Biochemist: A tryptophan sits on a helix at the binding site of this bacterial HD domain-containing protein. What are we starting with?

Structural biologist: That target and a 71-residue helical minibinder. Every structure and binding outcome here is a computational estimate, and none has been measured.

Biochemist: The target's sequence is: MDNIKESLLRAMEGYFGGDERRINHARRVTDYAEGLMATEGGDYPIVIGAAVLHDIGIHEAERKYHSSGGKFQEKEGPPIARRILTGLGFERGHIEEICAIIGHHHSPGKINTVNFKVLYDADWLVNLGDEFDIRDKNKLASIIDTVFLTASGRTLAREIYFKG

The starting binder, our first reference, is: QSASEEMLDILMKAIEILKEGPDDPEDREEIEELLEQLRDKAENSDDMDDSTQRFFESMANFLEYVLEQRQ

Co-folded model of the target and the binder:
Amino acid sequence: MDNIKESLLRAMEGYFGGDERRINHARRVTDYAEGLMATEGGDYPIVIGAAVLHDIGIHEAERKYHSSGGKFQEKEGPPIARRILTGLGFERGHIEEICAIIGHHHSPGKINTVNFKVLYDADWLVNLGDEFDIRDKNKLASIIDTVFLTASGRTLAREIYFKG
Amino acid sequence: QSASEEMLDILMKAIEILKEGPDDPEDREEIEELLEQLRDKAENSDDMDDSTQRFFESMANFLEYVLEQRQ
């Protein structure tokens, strides 16, 4: 099973090339997703495929729309992910679910499977530390209590961002 | 203060109203107004970097989802 994860990572790294920020983000999200699966469950090839490839549409979104906004990423990501997953020999049912998750990963509430929730929460675990520095601990606590779809994600976020 | 600090205050105001249970049509309208302000400021702030804009967009998307669950 290390071969599936490593194959996905190599394909993602090959696609992003020298964009180390995007590569590092995808790797960290994948690590969190894998950890959350221990408690939350989910289907390993689907969750890891979605986690590795969830941002794969960013370069096309920026090129076409001059924006990496969530709706543009959701539009551009799935065709790229489909091509990569097909080239890696993923089962068609897995490809379709991974692409659906990528196509909604900024639109909570559309997909309510464990696979989606684990990916969504793993992404937030990275984004809380990377996207905007929230210095006020009361505000940070309120945000953590609000945005996570799994209890495990919320608990881990508290451990990471309030453990000190 | 900075645009990002102002946007965080707007976000926290929306969260506070949601925590109190916006059963009231006026609360729904207030949250919708706050989310519109948040999106507008994210799009129009020249000194805000892309990652900060994405953070507030993601928060707006999530609060909109919560609002939709309550109709």

Would you expect the binder edits K19T and F55Y to help it engage the target?

Structural biologist: No, they should hinder it severely. In the reference, binder Lys19 on helix 1 hydrogen-bonds to target Ser142, while Phe55 on helix 3 rests against target Trp124, Glu131, Phe132 and Ile134. This candidate has no reliable placement, and either edit could be responsible.

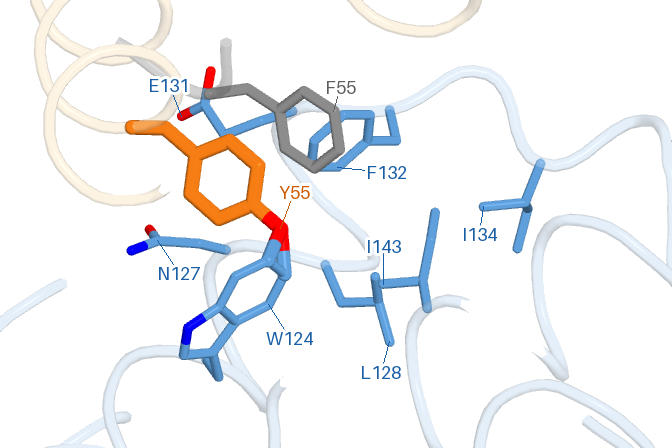
F55Y near target Trp124, Phe132 and Ile134, with the old side chain gray, the new one orange and target residues blue. Throughout, dashed lines are the polar contacts of just the one model drawn; a bond that most other predictions lack is treated as absent in the text.

Biochemist: Does F55L leave binding intact?

Structural biologist: No, predicted binding is badly impaired, and the pose becomes uncertain. Leucine is still hydrophobic, so that patch probably needs the size or flat face of a phenyl ring.

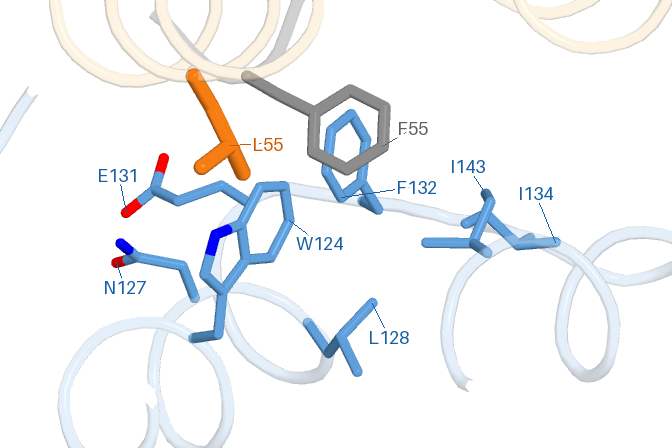
F55L beside target Trp124, Phe132 and Ile134.

Biochemist: Would M12T with F55Y bind any differently from the reference?

Structural biologist: Yes, far more weakly in the model. Binder Met12 on helix 1 lies against target Lys139 and Ile143. Threonine has less reach, and tyrosine brings a hydroxyl to a largely nonpolar patch, but with no dependable pose I can't separate their effects.

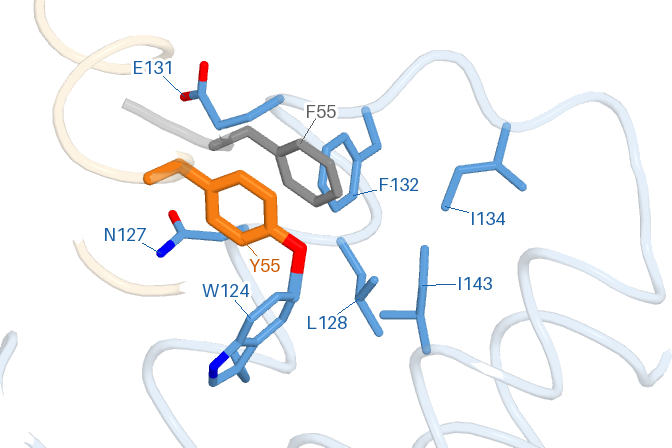
F55Y among target Trp124, Glu131, Phe132 and Ile143.

Biochemist: What are S51K and Y65Q likely to do to binding?

Structural biologist: Likely diminish it greatly. On helix 3, binder Ser51 hydrogen-bonds to the backbone of target Glu131, and Tyr65 covers the target loop at Pro108 and Gly109. Replacing both may loosen the helix at two distant points, though the new pose is too uncertain to tell.

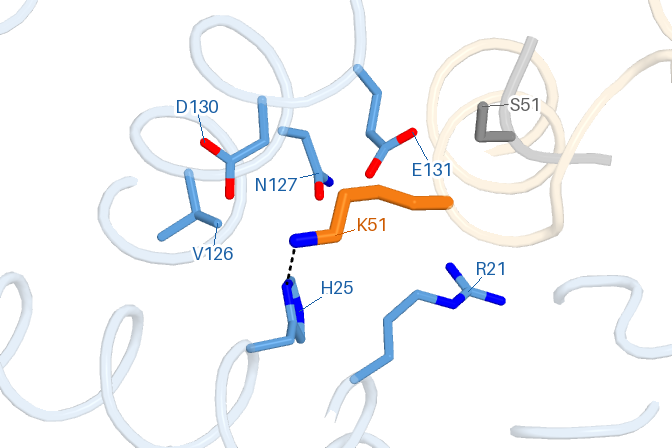
S51K near target Arg21, Asp130 and Glu131.

Biochemist: What's your best estimate of whether T52Y strengthens, weakens or preserves binding?

Structural biologist: Weakens it drastically, by this estimate. Binder Thr52 touches target Phe132 and shares a backbone hydrogen bond with Glu131. No convincing complex emerges with tyrosine, perhaps because the chains approach too closely for a ring.

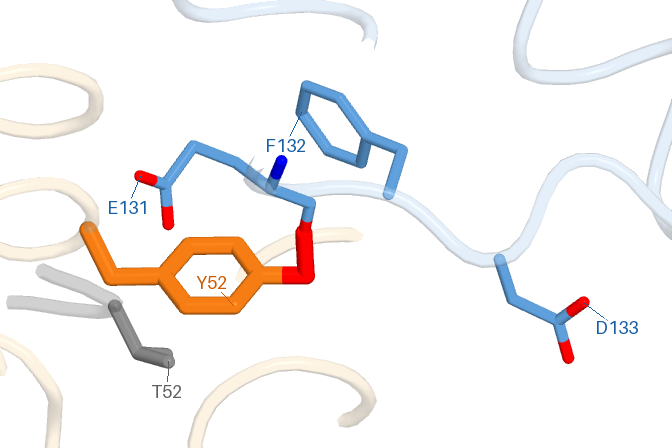
T52Y beside target Glu131, Phe132 and Asp133.

Biochemist: Would you expect E57I to help engagement?

Structural biologist: No, it should hinder it. Binder Glu57 on helix 3 only grazes target Gly69, and isoleucine makes no lasting contact. So small a difference doesn't explain the decline.

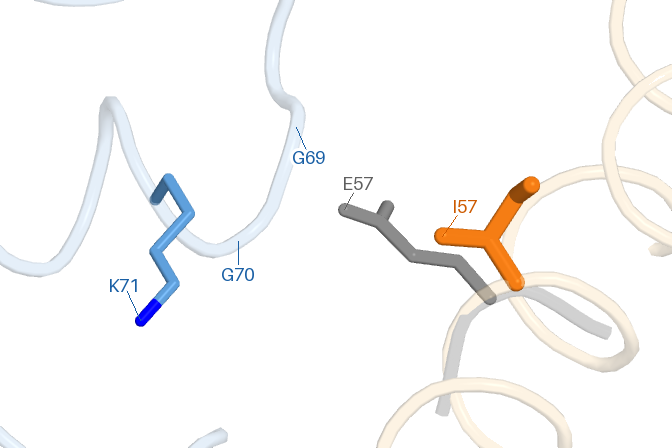
E57I near target Gly69, Gly70 and Lys71.

Biochemist: Do S51R and Y65L leave binding intact?

Structural biologist: No, they're predicted to impair it heavily, leaving no trustworthy pose. Again the binder gives up both the small serine at target Glu131 and the ring over Pro108, so I can't say which matters more.

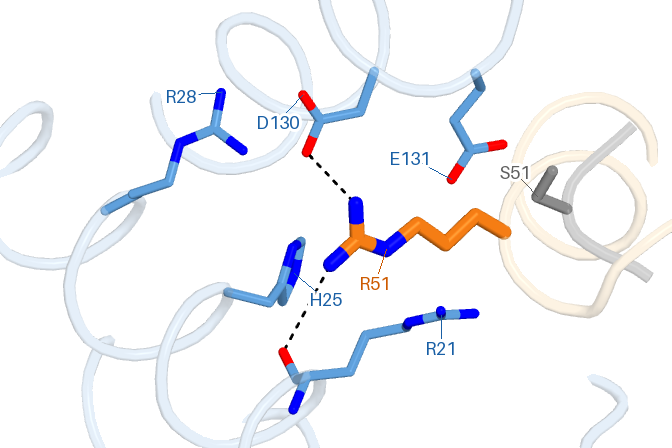
S51R near target Arg21, Arg28 and Glu131.

Biochemist: Would F62Y bind any differently from the reference?

Structural biologist: Yes, far more weakly, as computed. Binder Phe62 on helix 3 occupies a pocket of target Pro108, Tyr120, Thr146, Val147 and Leu149. The tyrosine version can't be placed with confidence; its hydroxyl may crowd the pocket or be buried without a partner.

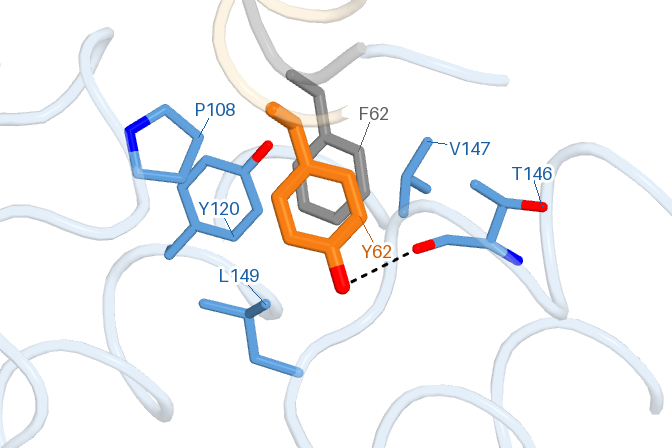
F62Y among target Pro108, Tyr120, Thr146, Val147 and Leu149.

Biochemist: What are S4A and K13Q likely to do?

Structural biologist: Likely diminish binding. Both are on binder helix 1. Ala4 touches target Phe132 just as serine does, and neither lysine nor glutamine at 13 holds a contact, so the interface offers no clear explanation.

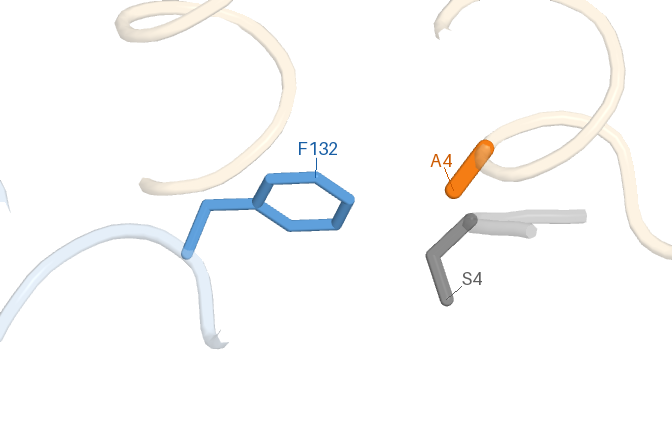
S4A beside target Phe132.

Biochemist: And your best estimate for V66R?

Structural biologist: It strengthens binding, by this estimate. Binder Val66, late in helix 3, has no persistent target contact, whereas arginine just brushes target Thr146. Its longer reach may help, although that contact is thin evidence. This candidate becomes the reference.

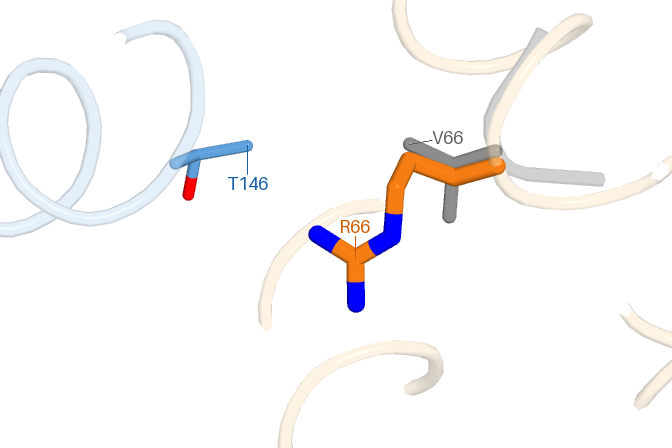
V66R beside target Thr146.

Biochemist: Would you expect F55Y with F56P to help engagement?

Structural biologist: No, they should hinder it severely, and the placement becomes unreliable. Both binder phenylalanines touch target Phe132 in the reference. Proline removes one ring and may distort helix 3, but its effect is entangled with the tyrosine's.

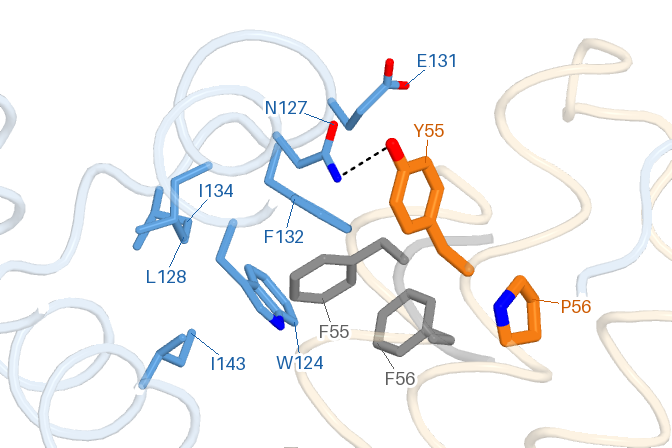
F55Y and F56P near target Trp124, Phe132 and Ile134.

Biochemist: Does F62W leave binding intact?

Structural biologist: No, it impairs predicted binding. Tryptophan keeps target Pro108 and Thr146 and adds a hydrogen bond to the Thr146 backbone, but loses Tyr120, Val147 and Leu149. It seems too bulky to settle into the pocket.

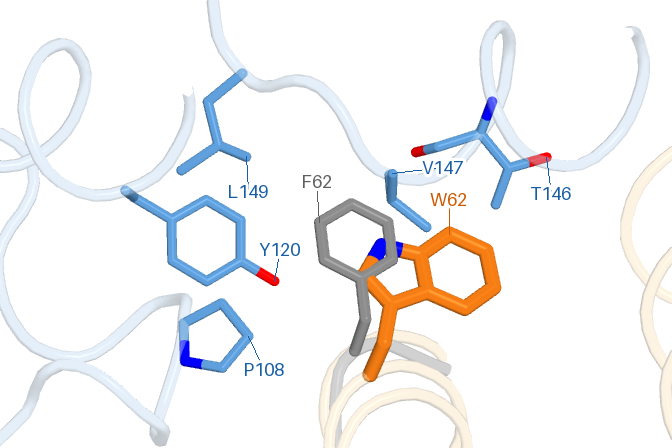
F62W among target Pro108, Tyr120, Thr146 and Val147.

Biochemist: Would F55R bind any differently from the reference?

Structural biologist: Yes, it's predicted to bind far more weakly, with no credible pose. A flexible, charged side chain is presumably a poor substitute for the ring against target Trp124, Phe132 and Ile134, even with Glu131 nearby.

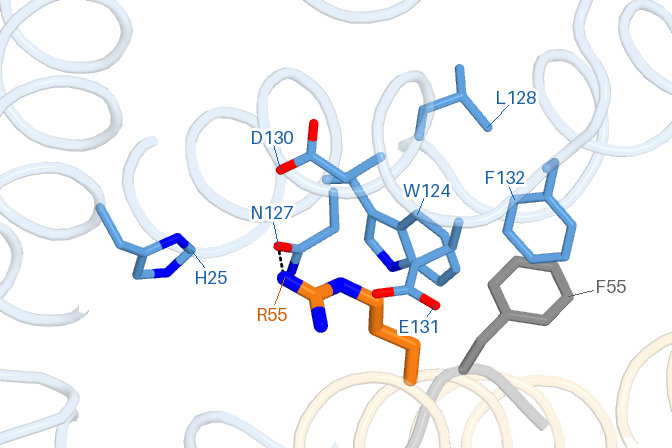
F55R near target Trp124, Asp130, Glu131 and Phe132.

Biochemist: What's M12Y likely to do?

Structural biologist: Likely diminish binding sharply. Tyrosine keeps target Lys139 but trades Ile143 for Ser142. Binder Ile15 gains target Ile143 and Thr146, binder Leu8 moves from Lys139 to Ile134, and binder Ser51 loses its hold on Glu131. I infer that the ring shifts how the whole binder sits.

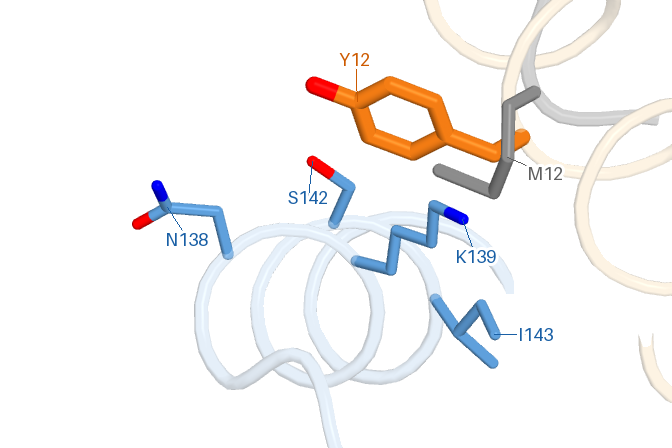
M12Y beside target Lys139, Ser142 and Ile143.

Biochemist: Your best estimate for T52E with F62I?

Structural biologist: They strengthen binding greatly, by this estimate. Glu52 still touches target Phe132, without the backbone hydrogen bond to Glu131. Ile62 keeps all the pocket contacts except Leu149. Binder Arg66 now lies against target Thr146 and hydrogen-bonds to its backbone, and binder Ile15 reaches Ile143, though binder Asp9 loses its salt bridge to Lys139. The compact isoleucine may let helix 3 sit closer, but neither edit appears alone, so I can't divide the credit. This becomes the reference.

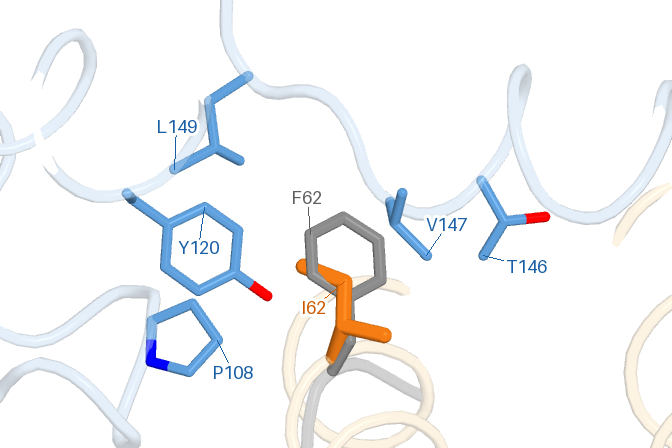
F62I among target Pro108, Tyr120, Thr146 and Val147.

Biochemist: Would you expect S58F to help engagement?

Structural biologist: No, predicted engagement seems about the same. Binder Ser58 on helix 3 touches target Trp124. Phenylalanine keeps that and adds His106, while binder Glu57 gains a hydrogen bond to the backbone of target Lys71. The ring apparently fits without a net benefit, so the reference stays.

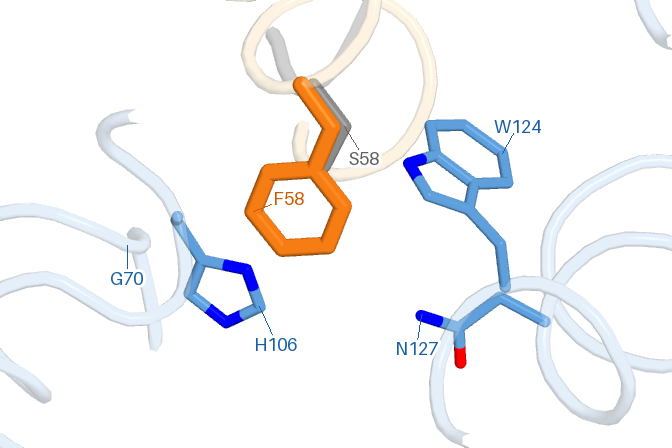
S58F beside target His106 and Trp124.

Biochemist: Which design comes out best?

Structural biologist: The one carrying V66R, T52E and F62I, with a confidently modelled interface and far better predicted binding than the start. Its sequence is: QSASEEMLDILMKAIEILKEGPDDPEDREEIEELLEQLRDKAENSDDMDDSEQRFFESMANILEYRLEQRQ

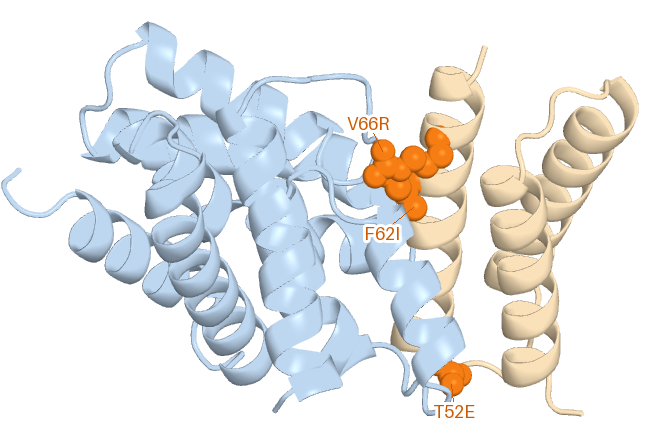
The final complex, with the target pale blue, the binder pale orange and the side chains changed by T52E, F62I and V66R as orange spheres.

Biochemist: So what does this target want from a binder?

Structural biologist: The predictions favor a hydrophobic face, mostly on binder helix 3. Keep Phe55 against target Trp124, Phe132 and Ile134, with Phe56 and Met59 alongside, and a flexible methionine at 12 against Ile143. Position 62 favors a nonpolar side chain no larger than phenylalanine, with isoleucine best when paired with Glu52.

At the edges, they favor Arg66, which reaches the target backbone at Thr146 and Phe148, and keeping Glu57. Ser51 and Tyr65 are safest retained, though they're only ever changed together, while 58 accepts serine or phenylalanine. Avoid leucine or arginine at 55, and probably tyrosine too, along with tyrosine at 12, 52 or 62 and tryptophan at 62.